Shaping a minibinder for a Clp protease subunit

The target is the proteolytic subunit of an ATP-dependent Clp protease from the yew family, Taxaceae.

Target sequence: MVADPTIPKVPFEVPSEEEPTWVEVFYRLFRGRILFLGKPLDDESADAILKSMVYLNQENPTQNLYLFTHCRGGGMASGVAIYDFMQYLTGEVITIGVGLNASMGAFILHGGTRGKRAITPNGRMMIHQPYLSSYDDEEEEEEDDDDPDFKFEDPGFEAFYLRYLRQYITNMYVETSGTDYDTIHSLMERDHYLDPHTSVNLGLVDQVGTFGLWPPPKEDEGDEDYEEYEYYEDYEDDEPFDDNW

Starting binder, 72 residues: DPSEKVQDLLGEIMPDIMAIVMMGGDEEELEEFLEELNLDDLSPEEREEFTEEAKENFEVIKAVVKHIRKEQ

In silico complex, binder last:
Amino acid sequence: MVADPTIPKVPFEVPSEEEPTWVEVFYRLFRGRILFLGKPLDDESADAILKSMVYLNQENPTQNLYLFTHCRGGGMASGVAIYDFMQYLTGEVITIGVGLNASMGAFILHGGTRGKRAITPNGRMMIHQPYLSSYDDEEEEEEDDDDPDFKFEDPGFEAFYLRYLRQYITNMYVETSGTDYDTIHSLMERDHYLDPHTSVNLGLVDQVGTFGLWPPPKEDEGDEDYEEYEYYEDYEDDEPFDDNW
Amino acid sequence: DPSEKVQDLLGEIMPDIMAIVMMGGDEEELEEFLEELNLDDLSPEEREEFTEEAKENFEVIKAVVKHIRKEQ
């Protein structure tokens, strides 16, 4: 039945061409500075996101980046690498959590620019961070390859490193959520699936729905000449279409 | 509590959902796609959870794509 696993393609209009060119869907999104984290984090998926972020930053270091996430977690080192690089970017990073974002997925969603982090109305956040990522352990634990002459593992160092990363994640949540250490620590110790409004109240994201964050503000030169007034809105929280789902 | 199997499958099919939306597909086309999936590993409750969340994700992706298609 399934012939081969291919990335779906979509039409992409080339300015000098009469017919659209068919390209992979991620490339079309990438052209709009939109990245999608939809797979559990491992070395391969994290590397793809990081490479994309590097390229987009080199292309235009001051333009905003949009990161949509639907991620139940993955390798702790992978998630921290993405989070750290997001902090390095000079443009803003708008993060939008779709559906469930858990563990390292929640951390990355939280890592967006403060005030620019959103969760969809169907979303959930769970910031519990197990001592070891279940994905890393489950995927690559092949104990049968031990040679008697090969003893390279240092369990003490690995355990220390992972405890360090977990403490780092905890500290970052505390610094950028406005929620106290004891509360964050408690949420990180057990599976607590947070609905969107609770996630906002705890400062893990800034809003339910994408109003004001998506679509990107117009950057058309000359249209707004010397007046920065047209993106003012009397924010009546009873109006956002995305919040009425 | 969300099922890990359901969440993994939702992430796996996200590119397909995006492509359906970018091709102008509607909920009927999404349902046809979902019917072709092998869901044997999911319990009946998990299948319902998966289908409901896939439709919700589809609606979110439509909002994203609306902006992108405006460029064309």
């Amino acid at each position: 039945m399934v012939a081969d696993p291919t990335i779906p393609k979509v039409p992409f209009e080339v300015p000098s061409e009469e017919e659209p060119t068919w390209v992979e869907v991620f490339y079309r999104l990438f052209r709009g500075r939109i990245l999608f984290l939809g797979k559990p984090l491992d070395d391969e998926s994290a590397d793809a996101i990081l490479k994309s972020m590097v390229y987009l930053n080199q292309e235009n270091p001051t333009q905003n980046l949009y990161l949509f996430t639907h991620c139940r977690g993955g390798g702790m080192a992978s998630g921290v690498a993405i989070y750290d690089f997001m902090q390095y970017l000079t443009g803003e990073v708008i993060t939008i959590g779709v559906g469930l974002n858990a563990s390292m997925g929640a951390f990355i969603l939280h890592g967006g620019t403060r005030g620019k982090r959103a969760i969809t109305p169907n979303g959930r956040m769970m910031i519990h961070q197990p001592y070891l990522s279940s994905y890393d352990d489950e995927e690559e634990e092949e104990e049968d390859d031990d040679d008697p002459d090969f003893k390279f593992e240092d369990p003490g160092f690995e355990a220390f490193y992972l405890r360090y990363l977990r403490q780092y994640i905890t500290n970052m949540y505390v610094e950028t959520s406005g929620t106290d250490y004891d509360t964050i620590h408690s949420l990180m110790e057990r599976d607590h699936y947070l609905d969107p409004h609770t996630s906002v109240n705890l400062g893990l994201v800034d809003q339910v729905g994408t109003f004001g964050l998506w679509p990107p503000p117009k950057e058309d030169e000359g249209d707004e000449d010397y007046e920065e007034y047209e993106y003012y809105e009397d924010y009546e929280d009873d109006e956002p279409f995305d919040d009425n789902w | 509590d969300p099922s890990e199997k359901v969440q993994d499958l939702l992430g796996e099919i996200m590119p397909d959902i995006m492509a359906i939306v970018m091709m102008g597909g509607d909920e009927e086309e999404l349902e046809e796609f979902l019917e072709e999936l092998n869901l044997d590993d999911l319990s009946p409750e998990e299948r319902e959870e998966f289908t409901e969340e896939a439709k919700e994700n589809f609606e979110v992706i439509k909002a994203v794509v609306k902006h992108i298609r405006k460029e064309q």

The target's site includes a hydrophobic patch around Phe26, Leu29, Phe36 and Phe68, along with loops bearing His70, Arg72 and Asn122. The binder meets it mainly with its first and third helices. Every structure and binding effect here, however plausible, is computed rather than measured.

Binder Leu10, in the first helix, grazes target His70, and binder Ala63, in the third, grazes target Trp214. Does a candidate with Leu10→Arg and Ala63→Pro bind less well than the starting design?

Result: No, it is predicted to bind about as well, and the starting design remains the running best. The pose shifts, with Pro63 resting on target Trp214 and Arg10 brushing target His70 and Gly99. The separate effects of the changes are unknown.

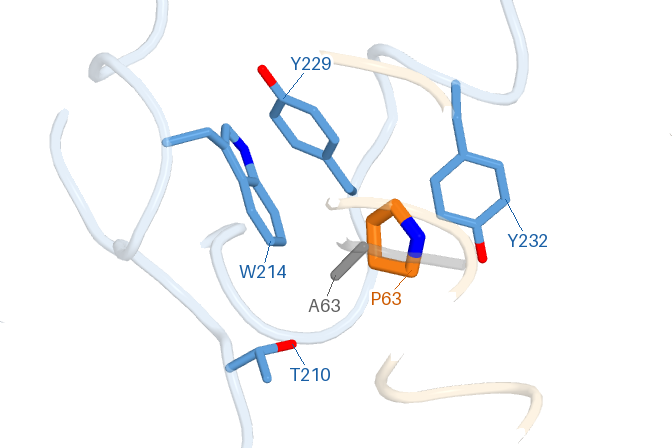
Ala63→Pro near target Thr210 and Trp214, with the old side chain gray, the new one orange and target residues blue. Throughout, dashed lines are the polar contacts of just the one model drawn; the text goes by what most predictions agree on, which may be fewer bonds.

Binder Met23, in the first helix, lies against target Pro11 and Trp22. Is the Met23→Glu candidate a weaker or stronger partner?

Result: Much weaker, the prediction suggests, and no reliable pose emerges. A carboxylate is probably costly to bury against these largely nonpolar rings.

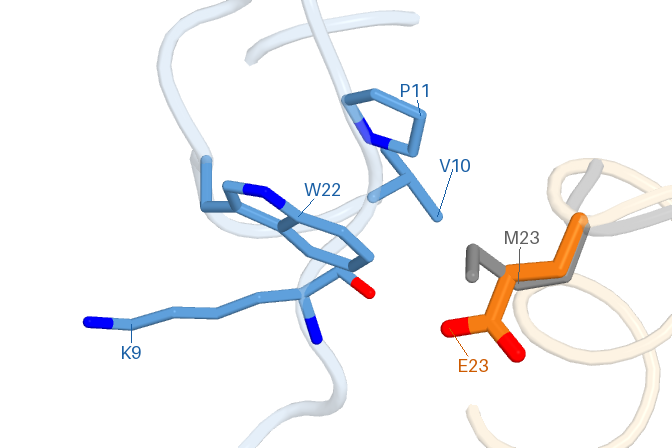
Met23→Glu beside target Val10, Pro11 and Trp22.

Binder Glu71, late in the third helix, has no lasting contact with the target. True or false: Glu71→Ser strengthens binding.

Result: True, predicted binding improves greatly, and this becomes the running best. Ser71 makes no lasting contact either, but the binder resettles. Its Met14 gains target Phe68 and Thr69 and its Asp8 gains target Pro40, while its Met23 leaves target Pro11. Shedding a negative charge may help against an acidic target, though the contacts do not establish that.

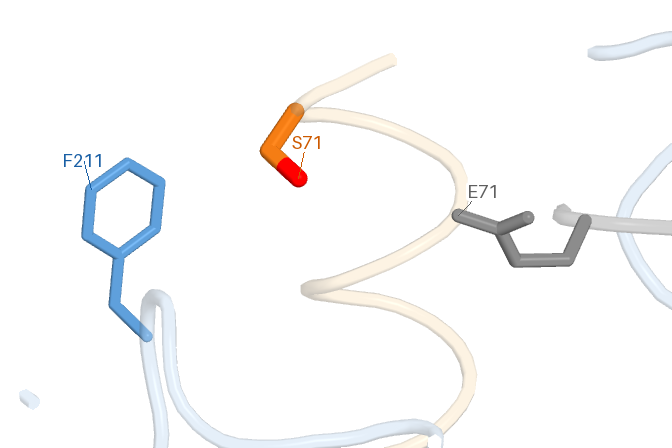
Glu71→Ser with target Phe211.

In the running best, binder Ala63 has no steady hold on the target. Is Ala63→Ile deleterious to binding?

Result: Yes, it is predicted to be deleterious, and Ala63 stays. Isoleucine finds no partner, and binder Met14 slips off target Phe68 and Thr69. The harm seems indirect, arising through a shifted pose.

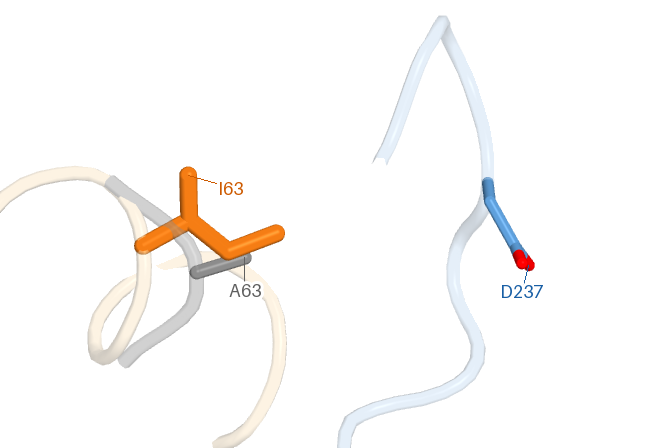
Ala63→Ile with target Asp237.

Binder Asn38 sits in a loop, without a regular target contact. Would Asn38→Arg hurt the binder's grip?

Result: Yes, the modelled grip is far weaker. Arg38 also stays clear of the target, yet the binder moves and its Glu4 loses a salt bridge to target Arg72. The contacts do not explain how this loop exerts its effect.

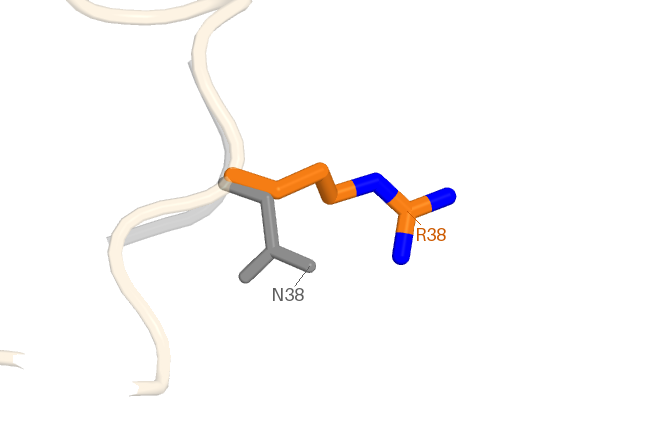
Asn38→Arg, with no target residue close enough to draw.

Binder Leu10 now rests against target His70. Does the Leu10→Gln candidate bind less well than the running best?

Result: Yes, far less well in the prediction. Gln10 still touches His70, but binder Met14 loses target Phe68 and Thr69, and binder Met22 loses target Leu29. Disturbed packing along the helix may be responsible. Polarity alone is a doubtful explanation, since arginine was tolerated here alongside Pro63.

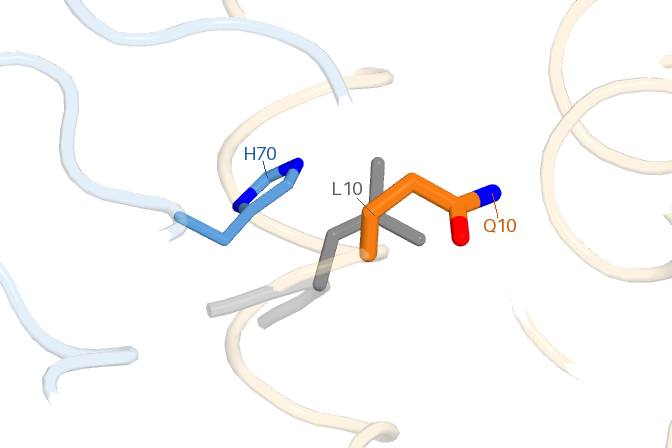
Leu10→Gln beside target His70.

Binder Glu56, in the third helix, only skims target Asn122. Is the Glu56→Tyr candidate a weaker or stronger partner?

Result: Far weaker, according to the model. Tyrosine lies against target Pro121 and Asn122, but binder Glu4 loses its packing on target Arg72, and binder Met14 leaves target Phe68. Accommodating the ring probably displaces more useful contacts.

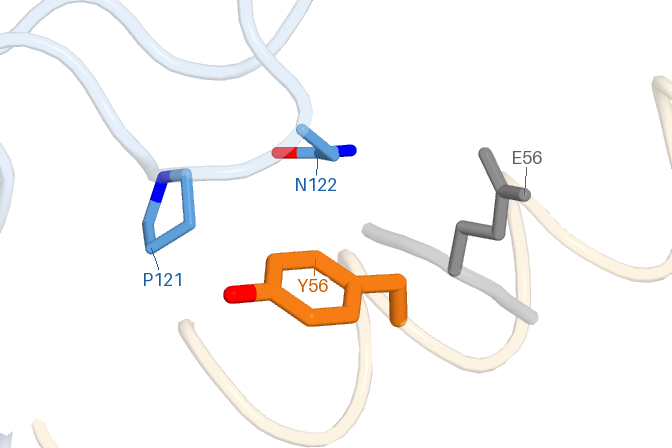
Glu56→Tyr beside target Pro121 and Asn122.

Binder Gln7, in the first helix, leans on target Leu100. True or false: Gln7→Ile strengthens binding.

Result: False; predicted binding drops sharply, with no trustworthy pose. A leucine neighbor might seem to invite a hydrophobic residue, but isoleucine lacks the amide that hydrogen-bonds to target His70 in the starting design.

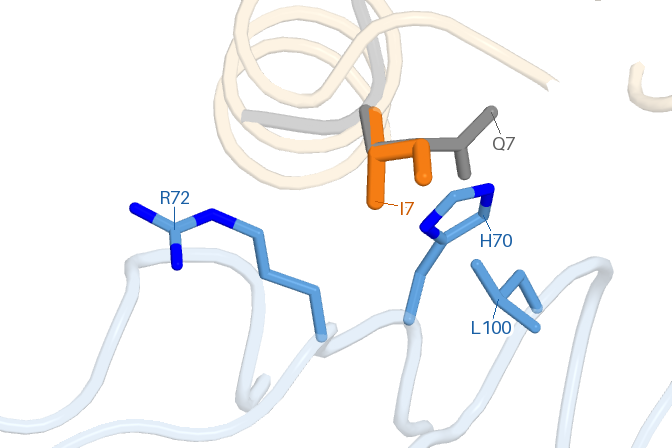
Gln7→Ile among target His70, Arg72 and Leu100.

Binder Lys70, late in the third helix, just reaches target Tyr235. Is Lys70→Ile deleterious to binding?

Result: Yes, computed binding is weaker. Ile70 only brushes target Glu13 and Arg28, while binder Met14 loses target Phe68, Thr69 and Val98. Lysine's positive charge may suit this acidic target better.

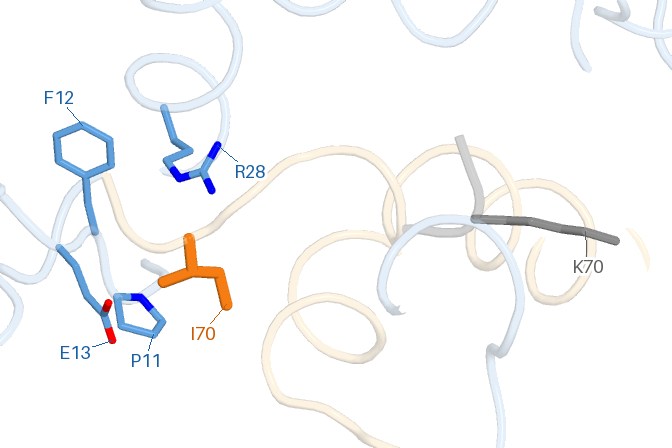
Lys70→Ile near target Glu13 and Arg28.

Binder Glu4, in the first helix, forms a salt bridge with target Arg72, and binder Ile68, in the third, sits against target Trp214. Would Glu4→Asp together with Ile68→Val hurt the grip?

Result: No, the pair is predicted to improve it, and both are carried forward. The shorter side chains keep the same contacts, while binder Ala19 gains target Trp22 and Phe26, and binder Ile20 gains target Trp22. The first helix may be seated better, though neither change can be credited alone.

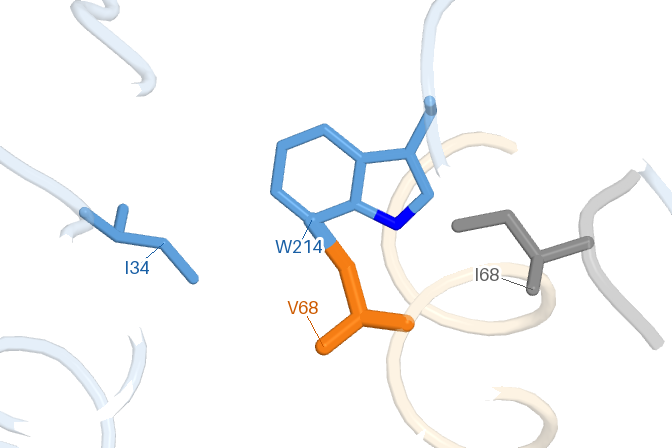
Ile68→Val beside target Ile34 and Trp214.

In this running best, binder Gln7 hydrogen-bonds to target His70 and touches target Leu100. Does the Gln7→Leu candidate bind less well?

Result: Yes, it is expected to bind far less well, and no dependable pose is found. Like isoleucine, leucine cannot hydrogen-bond through its side chain, which suggests that nonpolar contact is not enough here.

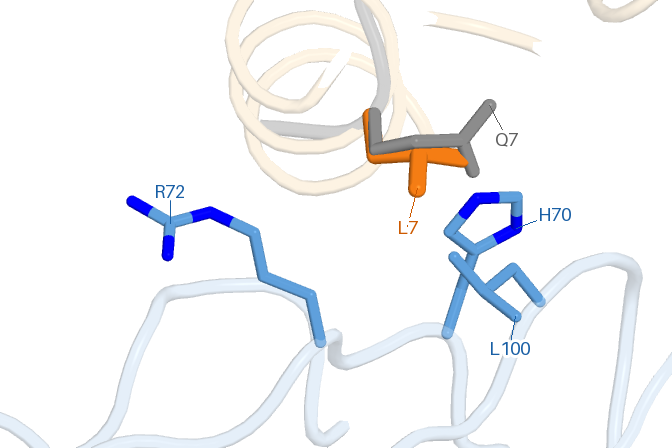
Gln7→Leu among target His70, Arg72 and Leu100.

Binder Asp4 pairs with target Arg72, and binder Val60, in the third helix, rests on target Thr120. Is a candidate with Asp4→Gln and Val60→Leu a weaker or stronger partner?

Result: Much weaker, it appears from the prediction. Gln4 still touches target Arg72 but forms no salt bridge, and Leu60 extends from target Thr120 to Pro121. The lost charge, the added bulk or both could be responsible.

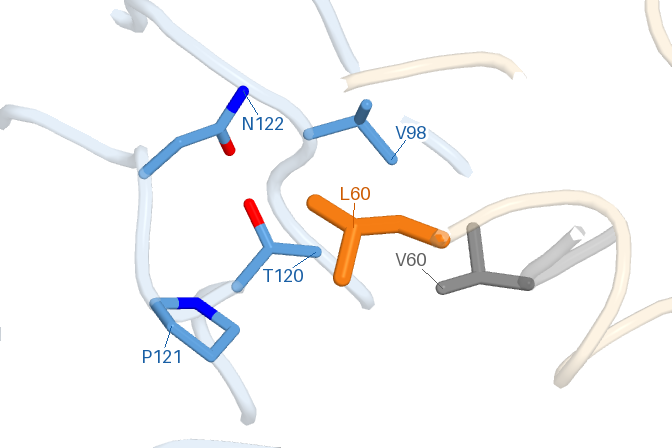
Val60→Leu near target Thr120 and Pro121.

Binder Gln7 retains its contacts with target His70 and Leu100, while binder His67, in the third helix, lightly touches target Thr210, Trp214 and Pro215. True or false: Gln7→Glu with His67→Lys strengthens binding.

Result: False; modelled binding is far weaker, and the pose is unresolved. Glutamate keeps glutamine's shape but cannot donate a hydrogen bond when charged, which fits a need for the amide. Losing the histidine ring could also contribute.

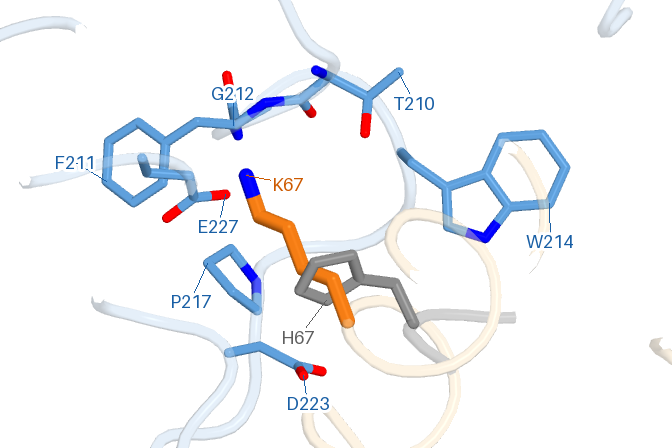
His67→Lys near target Thr210, Phe211 and Trp214.

Binder Ala19, in the first helix, nestles against target Trp22 and Phe26. Is Ala19→Lys deleterious to binding?

Result: Yes, it is predicted to be severely so, leaving no credible pose. A long, charged side chain probably cannot fit where a methyl group meets these rings.

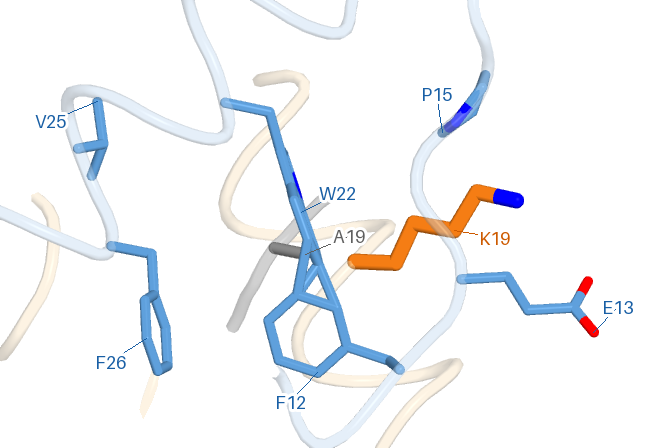
Ala19→Lys beside target Trp22, Val25 and Phe26.

Binder Met18, in the first helix, contacts target Leu29, Phe36 and Phe68. Would Met18→Phe hurt the grip?

Result: No, it improves the predicted grip and is kept. Phe18 meets the same residues, although the pose shifts and binder Val68 leaves target Trp214. A rigid ring plausibly fills this aromatic patch better than flexible methionine.

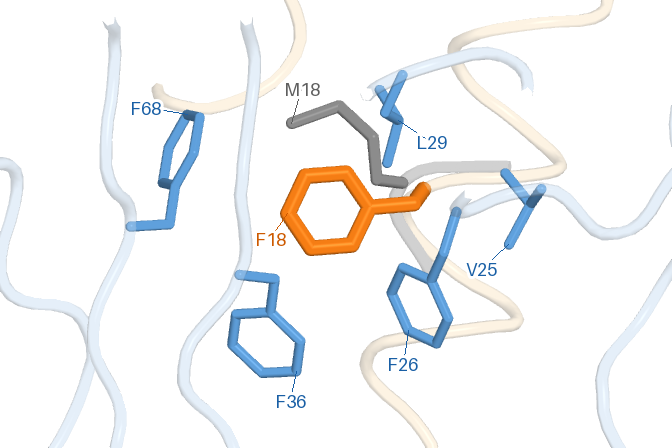
Met18→Phe among target Leu29, Phe36 and Phe68.

The best design overall carries Glu4→Asp, Met18→Phe, Ile68→Val and Glu71→Ser. It is predicted to bind far better than the start, with a confidently modelled interface.

Final sequence: DPSDKVQDLLGEIMPDIFAIVMMGGDEEELEEFLEELNLDDLSPEEREEFTEEAKENFEVIKAVVKHVRKSQ

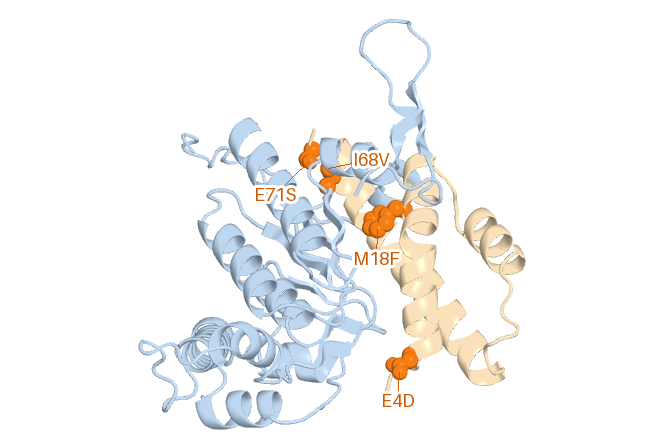
The final complex, with the target pale blue, the binder pale orange and the changed side chains as orange spheres.

For this target, the predictions favor a nonpolar face on the binder's first helix: Phe18 against target Leu29, Phe36 and Phe68, Met14 against target Phe36 and Val98, a small residue at 19, and Met23 against target Pro11 and Trp22. On the third helix, the compact Val60, Val64 and Val68 cover target Thr120, Trp214 and Ile34, respectively.

The predictions also favor glutamine at binder position 7, which finally hydrogen-bonds to the backbone of target Leu100, and acidic residues near target Arg72. In the final model, binder Asp8 supplies that salt bridge, while binder Asp4 makes a backbone hydrogen bond. Serine is preferred to glutamate at binder position 71.

The binder changes they disfavor are charges at 19 and 23, aliphatic replacements at 7, glutamine at 10, arginine at 38, tyrosine at 56, and isoleucine at 63 or 70. Several of these make little or no contact themselves, so a change is best judged by how the whole binder settles.